The target was a copper chaperone from Actinomycetota.

Target sequence: MRERVLHLKGASDMALKNYTVEGMTCAHCVASVTEEVSEVNGVSAVDVTLESGNVAVSGEGFSDAEIQAAVEEAGYKIVAS

Starting Fv, numbered sequentially along each chain: VH: QVQLVQSGAEVKKPGSSVKVSCKASGGSLNHSLVSWVRQAPGQGLEWMGWIFAVQDWINYAQKFQGRVIITADESSNTAYMELNSLKSEDTAVYYCAKFGKFKRRGGGSRSDHVIDIWGQGTMVTVSS VL: DIVLTQTPLSLPVSLGDQASISCRSSQSLLDHNGDNDLHWYLQKPGQSPKLLIYKASNRLSGVPDRFSGSGSGTDFTLKISRVEAEDLGVYFCSQDLHSPPLTFGAGTKLELK

Predicted starting complex, target first:
Amino acid sequence: MRERVLHLKGASDMALKNYTVEGMTCAHCVASVTEEVSEVNGVSAVDVTLESGNVAVSGEGFSDAEIQAAVEEAGYKIVAS
Amino acid sequence: QVQLVQSGAEVKKPGSSVKVSCKASGGSLNHSLVSWVRQAPGQGLEWMGWIFAVQDWINYAQKFQGRVIITADESSNTAYMELNSLKSEDTAVYYCAKFGKFKRRGGGSRSDHVIDIWGQGTMVTVSS
Amino acid sequence: DIVLTQTPLSLPVSLGDQASISCRSSQSLLDHNGDNDLHWYLQKPGQSPKLLIYKASNRLSGVPDRFSGSGSGTDFTLKISRVEAEDLGVYFCSQDLHSPPLTFGAGTKLELK
Repeated sequence: MRERVLHLKGASDMALKNYTVEGMTCAHCVASVTEEVSEVNGVSAVDVTLESGNVAVSGEGFSDAEIQAAVEEAGYKIVAS
Repeated sequence: QVQLVQSGAEVKKPGSSVKVSCKASGGSLNHSLVSWVRQAPGQGLEWMGWIFAVQDWINYAQKFQGRVIITADESSNTAYMELNSLKSEDTAVYYCAKFGKFKRRGGGSRSDHVIDIWGQGTMVTVSS
Repeated sequence: DIVLTQTPLSLPVSLGDQASISCRSSQSLLDHNGDNDLHWYLQKPGQSPKLLIYKASNRLSGVPDRFSGSGSGTDFTLKISRVEAEDLGVYFCSQDLHSPPLTFGAGTKLELK
């Protein structure tokens, strides 16, 4: 769990997915979303860009539905693209 | 259950520096926003800054800009606050603090994240 | 930066009195979800602050129901219907909507007459 080298071959489920999250207006908001998304099984990294509302999620074996549930747990919404 | 344990009290001379540690147990600080707040004797609470290590976010209150350095060490699960060029008015109790997580009665699945987990405080005395 | 102005700064009471503490914010604390991001803490001598009420009106588990919070936007009130000895100490409001920085009121000392 500690170390993952993203360029290693053989991990077919490795993913980087981007989500746009509505309603994050502050550093507190980013922290709440990051904490909840980080707790989803399979998530190894979360990178939030407050200006755009972008949440970049890296890992293996997480689903869009699980990320959506985590974002809603934090009190925010993923915007349909 | 997350607990924050801080380093012991310190007595410092003007012009020196202090580094206070804040070690977590029961959860990782790397994925937590950790704030540093101080309280001078008989006075209110004053936010100094925070670190959100996983996002490489570090913010300092303008008053402390240039004198405070906040860091975290993932391997030891410890956050640090260093205050340089100490003055007598820096005499205070220094706290680290992070979110607690709360659910409302009848509030559905949503959790609220509000600072509720505080270290025990570290008294720093700057004697002239 | 947001200024939180607490009144009164000192509130002398007898046990059993009702107490009312005001916190006024220089900007609205109403967030995107319709919540007011104003929180109340009690600090007793020699202790860390303890959260009592979050987002204006939500009492933490274990906080007695004699405590209630109300208000919206810029004006907030903490009430204690019947003050007990364990309620004595300094009460702070705080906000985390307009951060950084986090800001705190100056405190209200609830003390015996």

Every structure, gain, loss and tie described here was a computational estimate, not a measurement.

## Mutant 1

VH p.His113Leu with VL p.His32Asn was computed to be highly unfavorable. In CDR-H3, His113 had rested on target Ser32 and hydrogen-bonded to target Glu36, while His32 in CDR-L1 had touched target Gly23. Leucine cannot make that bond, but the mutant could not be placed reliably, so the cause remained uncertain.

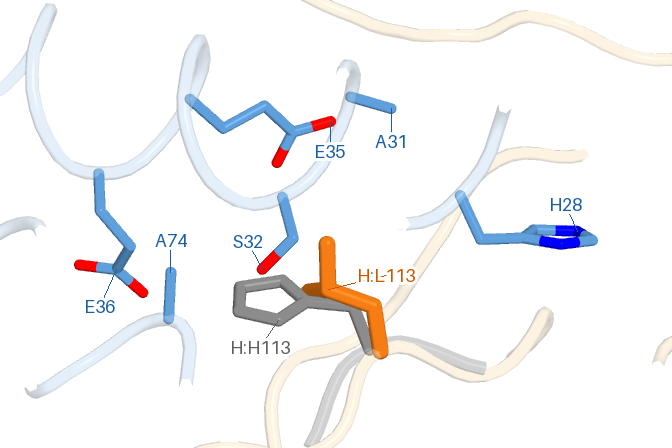
VH p.His113Leu near target Ser32 and Glu36, with the old side chain gray, the new one orange and target residues blue. Dashes in these pictures mark polar contacts in a single prediction; the text goes by what most predictions agree on, which may be fewer bonds.

## Mutant 2

VL p.Asn33His with VL p.Asp96Glu left predicted affinity about the same. His33 preserved the hydrogen bond to the backbone of target Gly75. The longer Glu96 in CDR-L3 added one to target His28, but VL His32 left target Gly23. The starting design remained the incumbent.

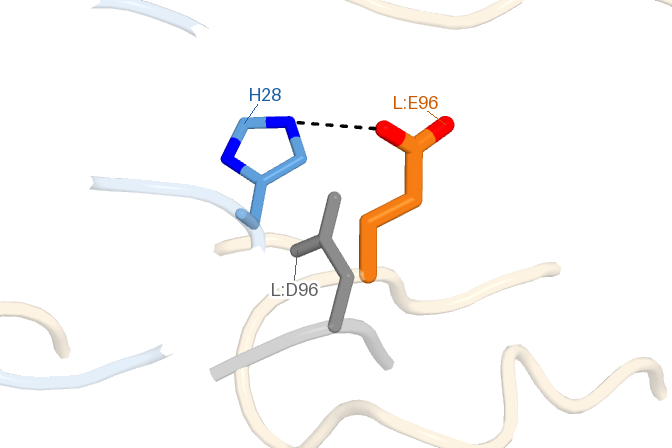
VL p.Asp96Glu beside target His28.

## Mutant 3

VH p.Phe52Tyr plus VL p.Asp96Leu gave a poorer predicted binder. Phe52 in CDR-H2 had covered Val30, Ala31 and Thr34 on the target's helix; tyrosine hydrogen-bonded to Thr34 but lost Val30. Leu96 still lay against target His28, now without a charge. Either mutation could have been responsible.

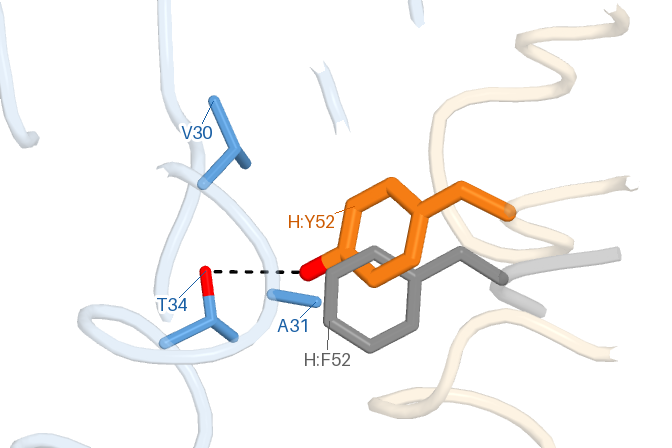
VH p.Phe52Tyr with target Val30, Ala31 and Thr34.

## Mutant 4

The combination of VH p.Trp57Val and VL p.Ser99His underperformed in silico. Trp57 in CDR-H2 had spanned a hydrophobic patch of target Ala27, Val30 and Leu50, where the much smaller valine made no lasting contact. VL position 99 only grazed the target before and after, so the missing indole seemed the likelier cause.

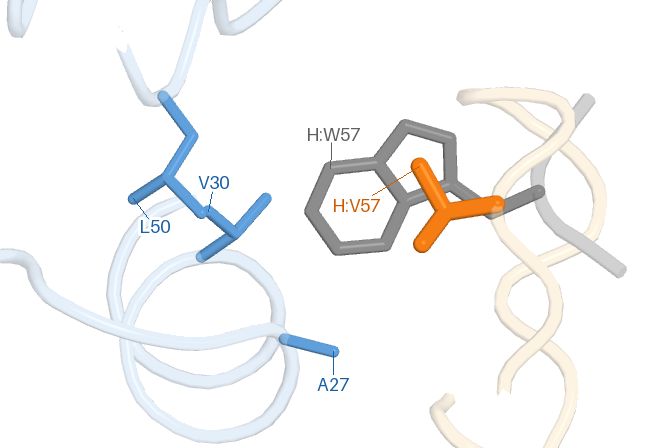
VH p.Trp57Val with target Ala27, Val30 and Leu50.

## Mutant 5

VH p.Gln55Asn with VH p.Ser111Lys was computed to be neutral. Gln55 in CDR-H2 had hydrogen-bonded to the backbone of target strand residues Val46 and Val48; the shorter asparagine reached only Val46. Lys111 in CDR-H3 kept its backbone bond to target Glu73 and formed a salt bridge there, but VH Lys103 lost its own, suggesting a simple exchange of partners.

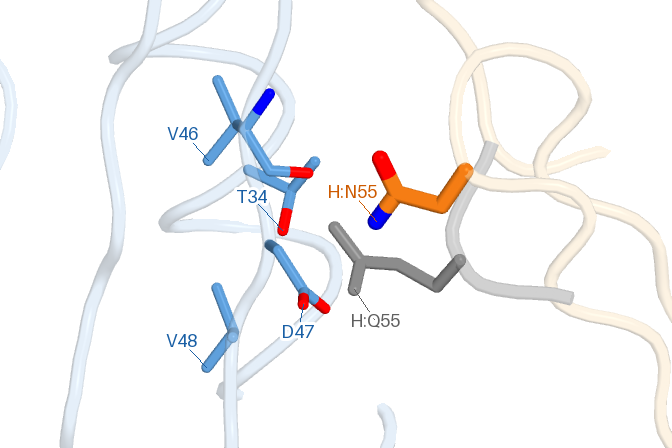
VH p.Gln55Asn along target Val46, Asp47 and Val48.

## Mutant 6

Predicted affinity was lower for VH p.Gln55Arg with VL p.Asp96Asn. Arg55 retained the bond to target Val48, but lost Val46 and made no salt bridge with nearby Asp47. The uncharged Asn96 stayed against target His28, while VH Phe99 slipped off target Ala31. The two effects could not be separated.

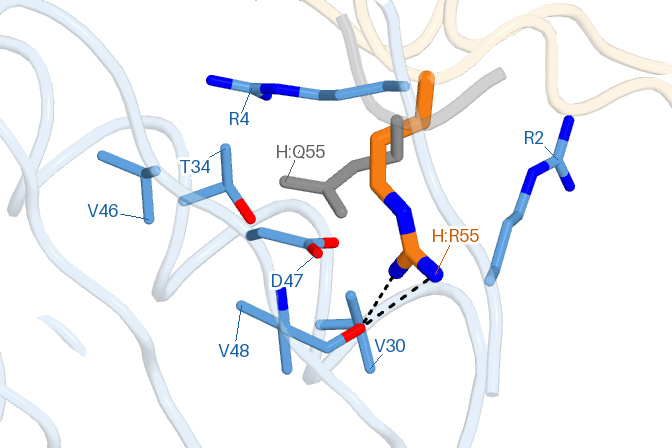
VH p.Gln55Arg near target Val46, Asp47 and Val48.

## Mutant 7

VH p.Phe99Arg alone outperformed the incumbent in silico. This CDR-H3 phenylalanine had merely leaned on target His28 and Ala31. Arginine hydrogen-bonded to the backbone of both and to target Ser32, and formed a salt bridge with target Glu35. A long, cationic hydrogen-bond donor apparently suited this acidic helix better than a ring did. The mutant became the incumbent.

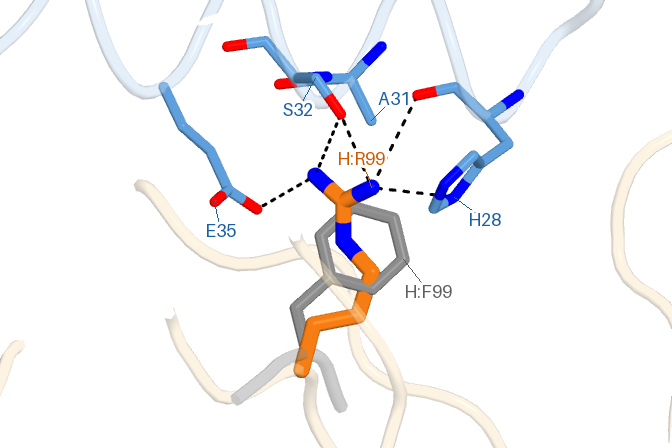
VH p.Phe99Arg with target His28, Ala31, Ser32 and Glu35.

## Mutant 8

VH p.Ser111Asn with VL p.His32Asp was computed to be unfavorable. Ser111 had held target Glu73 through both backbone and side chain, and His32 had engaged target loop residues Gly23 and Tyr76. Neither replacement kept a stable contact, and the Fv shifted on the target, perhaps because this flank had lost its anchors.

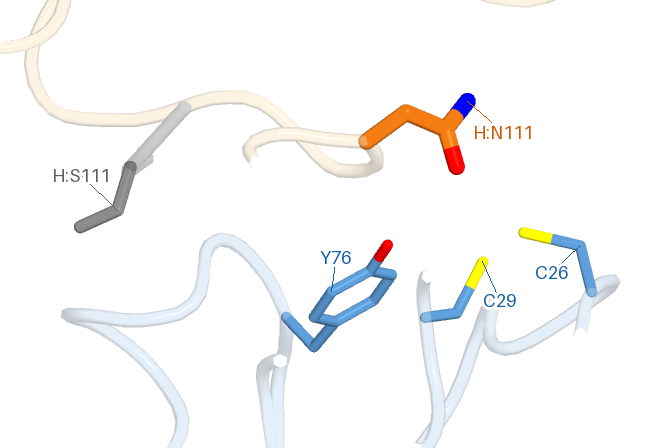
VH p.Ser111Asn with target Cys26, Cys29 and Tyr76, the old binder overlaid on the new pose.

## Mutant 9

VH p.Arg99Glu with VH p.His113Arg produced a far poorer predicted binder. Glu99 held only target His28, giving up Ala31, Ser32 and Glu35. Arg113 formed salt bridges with target Glu35 and Glu36, yet the pair still fared badly. A carboxylate near Glu35 was plausibly repelled, although Arg113 may have contributed too.

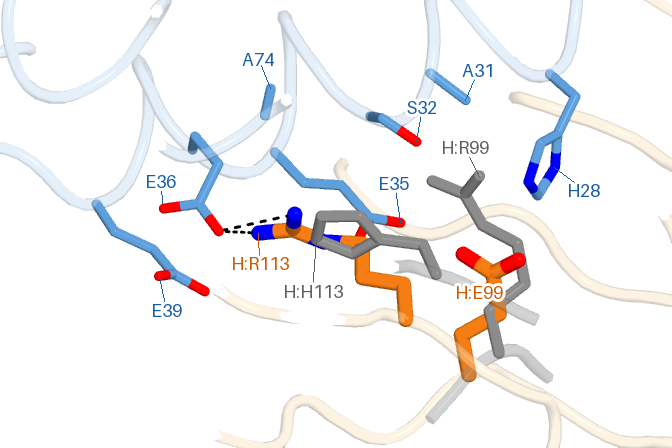
VH p.His113Arg and VH p.Arg99Glu with target His28, Ser32, Glu35 and Glu36.

## Mutant 10

Predicted affinity hardly moved with VH p.His31Tyr and VH p.Lys103Arg. The larger Tyr31 in CDR-H1 added target Thr34 to the existing Ser38 contact, while VH Gln55 lost a hydrogen bond to that threonine. Arg103 in CDR-H3 preserved the salt bridge to target Glu73, suggesting that either cation could serve.

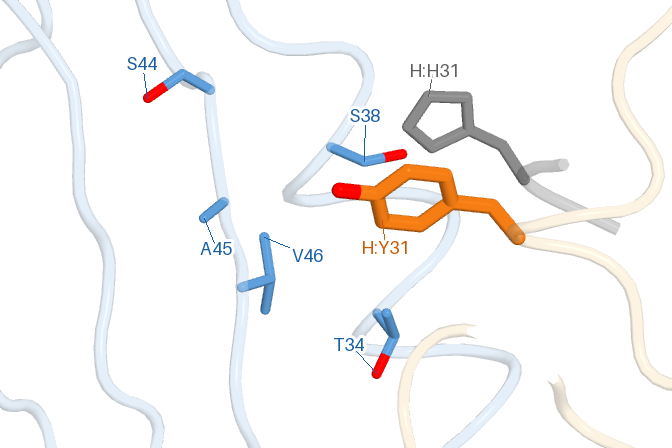
VH p.His31Tyr near target Thr34 and Ser38.

## Mutant 11

VH p.His113Tyr performed on a par with the incumbent in silico. Like histidine, tyrosine lay against target Ser32 and hydrogen-bonded to Glu36, and it also reached target Ala74, although VH Gln55 and VH Arg99 shed contacts. The site appeared to accept either ring bearing a hydrogen-bond donor.

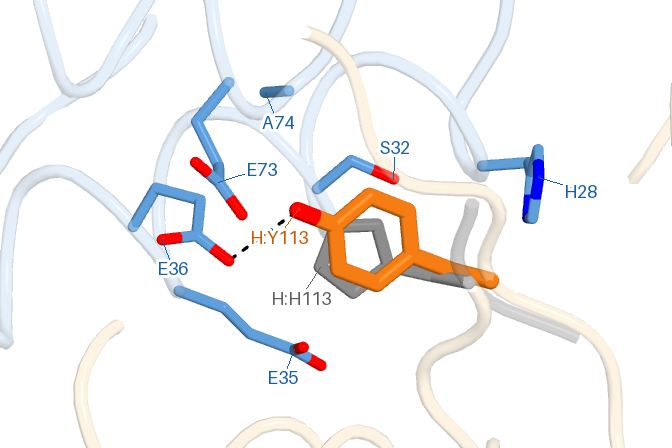
VH p.His113Tyr with target Ser32, Glu36 and Ala74.

## Mutant 12

VH p.Phe52Tyr with VH p.Ser109Asp lowered predicted affinity. Tyr52 stayed on target Ala31 and Thr34 and traded packing against Glu35 for a bond to its backbone, while nearby VH Gln55 let go of target Thr34 and Val48. Asp109 in CDR-H3, like the serine, only brushed target Glu73, though it brought a like charge close.

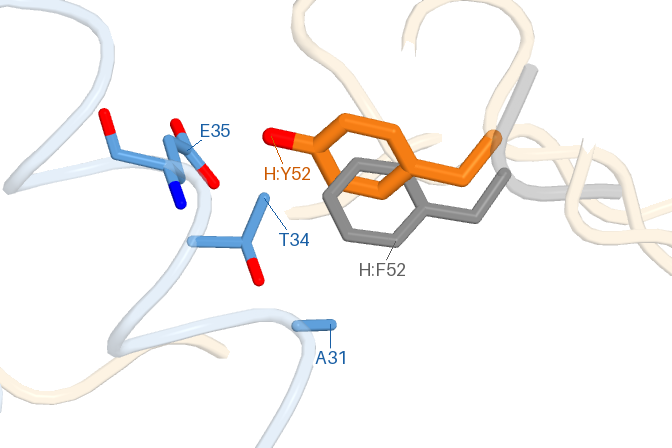
VH p.Phe52Tyr with target Ala31, Thr34 and Glu35.

## Mutant 13

On its own, VH p.Phe52Tyr also underperformed in silico. The ring touched target Thr34 and Glu35 but left Ala31, and VH Gln55 again lost Thr34 and Val48. With every Tyr52 mutant now computed to be unfavorable, the added hydroxyl seemed to make the ring a poorer fit against the helix.

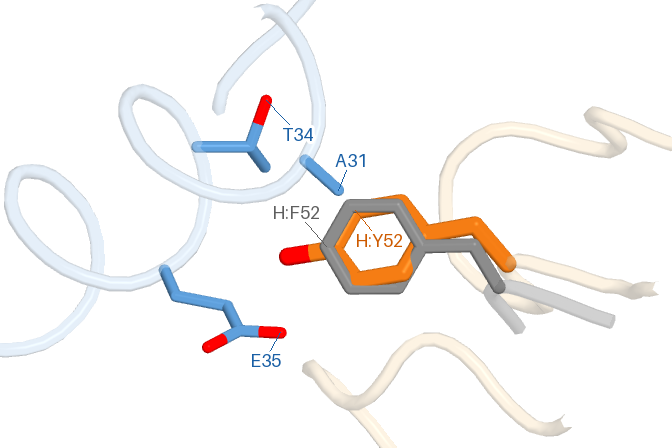
VH p.Phe52Tyr alone, with target Ala31, Thr34 and Glu35.

## Mutant 14

VH p.Leu33Val with VL p.His32Tyr made no clear difference to predicted affinity. Val33 in CDR-H1 packed against target Glu35 in place of Ala31. Tyr32 gave up the hydrogen bond to target Gly23 but covered Glu22, Gly23 and Tyr76. A ring seemed enough to maintain contact with these loops.

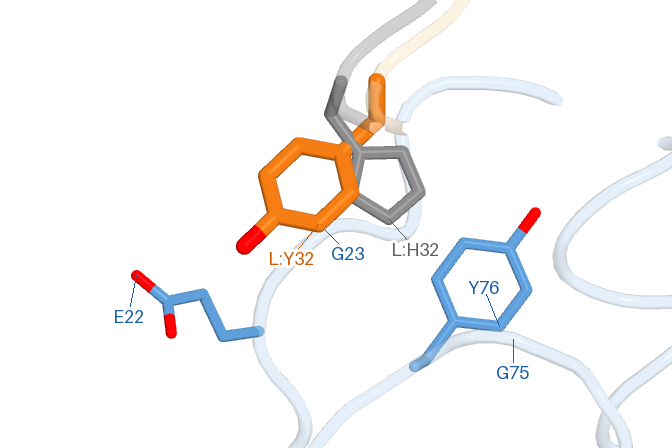
VL p.His32Tyr with target Glu22, Gly23 and Tyr76.

## Mutant 15

VH p.Phe52Gln with VL p.Ser99Asp yielded a better predicted binder, which became the incumbent. The slimmer, flexible Gln52 kept packing against target Ala31 and Thr34 and hydrogen-bonded to the Ala31 backbone.

Ser99 in CDR-L3 had hardly reached the target, whereas Asp99 settled against target Cys26 and Ala27 and bonded to the Ala27 backbone. A carboxylate suits the exposed amides at the start of a helix, which may explain this. VL Asp96 and VL His98 gained backbone bonds nearby. Neither mutation could be credited alone.

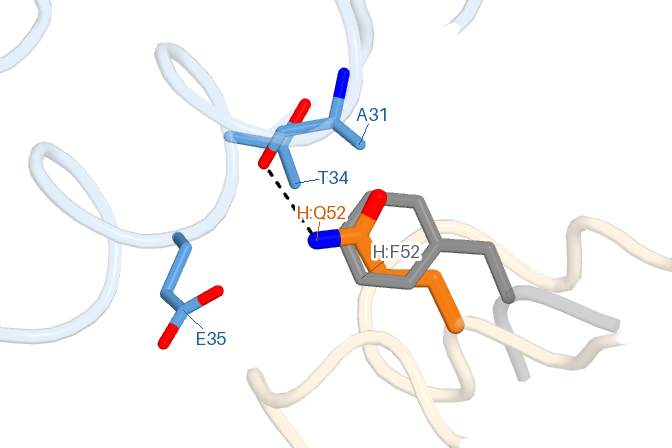
VH p.Phe52Gln with target Ala31, Thr34 and Glu35.

## Mutant 16

Predicted affinity was much lower with VL p.Asp99Trp. Tryptophan rested on target His28 but abandoned Cys26 and the Ala27 backbone bond, and VL His98 also lost Cys26. The bulky indole, unable to accept a hydrogen bond, probably disrupted the loop's close approach to the helix tip.

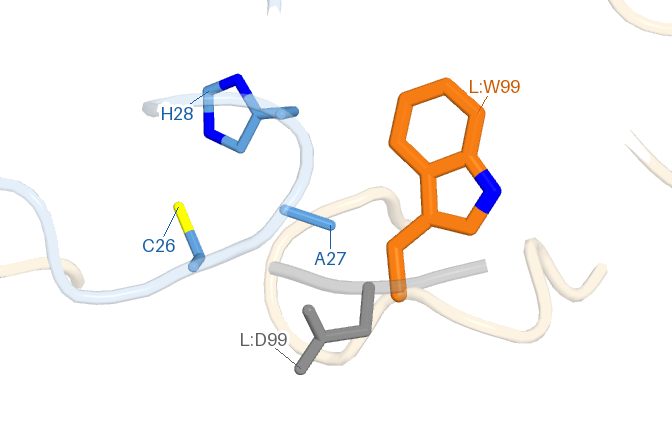
VL p.Asp99Trp with target Cys26, Ala27 and His28.

## Mutant 17

VH p.Val54Ile with VL p.Asn33Phe was computed to be favorable and replaced the incumbent. Ile54 in CDR-H2 kept valine's contact with target Ser38 and extended to Ala45 on the strand. In CDR-L1, Asn33 had by now only skimmed target Gly75, whereas phenylalanine lay across Gly75 and Tyr76. Added nonpolar packing at the rim was the likely benefit, though the two mutations were not tested separately.

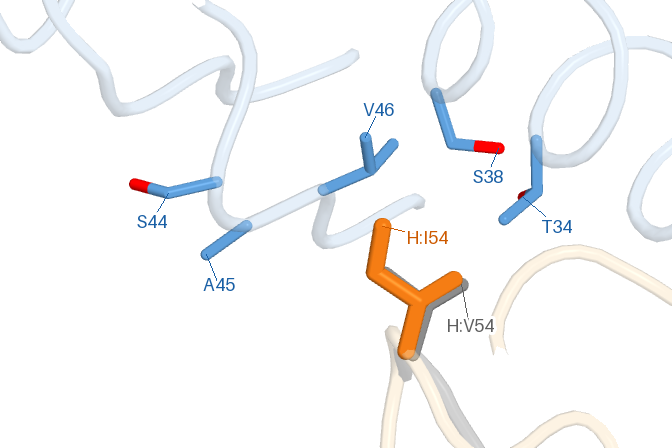
VH p.Val54Ile near target Ser38 and Ala45.

## The resulting design

Mutant 17 was the best overall, a far better predicted binder than the start, with a confidently modelled interface. It carried VH p.Phe52Gln, p.Val54Ile and p.Phe99Arg, and VL p.Asn33Phe and p.Ser99Asp.

Final sequence: VH: QVQLVQSGAEVKKPGSSVKVSCKASGGSLNHSLVSWVRQAPGQGLEWMGWIQAIQDWINYAQKFQGRVIITADESSNTAYMELNSLKSEDTAVYYCAKRGKFKRRGGGSRSDHVIDIWGQGTMVTVSS VL: DIVLTQTPLSLPVSLGDQASISCRSSQSLLDHFGDNDLHWYLQKPGQSPKLLIYKASNRLSGVPDRFSGSGSGTDFTLKISRVEAEDLGVYFCSQDLHDPPLTFGAGTKLELK

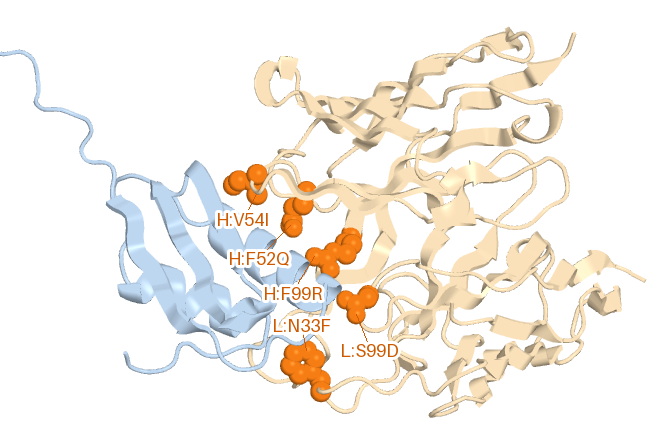
The final complex, with the target pale blue, the binder pale orange and side chains that differ from the start as orange spheres.

The predictions favored cations and hydrogen-bond donors facing the target's glutamates: VH Arg99 at Glu35, VH Lys101 at Glu36 and Glu39, lysine or arginine at VH 103 by Glu73, and histidine or tyrosine at VH 113 by Glu36. VH 111 seemed to need its backbone bond to Glu73.

Along the target's helix, they favored a large aromatic at VH 57 over Ala27 and Val30, and a small carboxylate at VL 99 by Cys26 and Ala27. Glutamine at VH 52, isoleucine at VH 54 and phenylalanine at VL 33 each belonged to a favorable pair.

The clearest things to avoid, by these predictions, were tyrosine at VH 52, tryptophan at VL 99 and a return to phenylalanine at VH 99. Paired mutations also cautioned against an acid at VH 99, valine at VH 57, leucine or arginine at VH 113, and removing the ring at VL 32 or the negative charge at VL 96.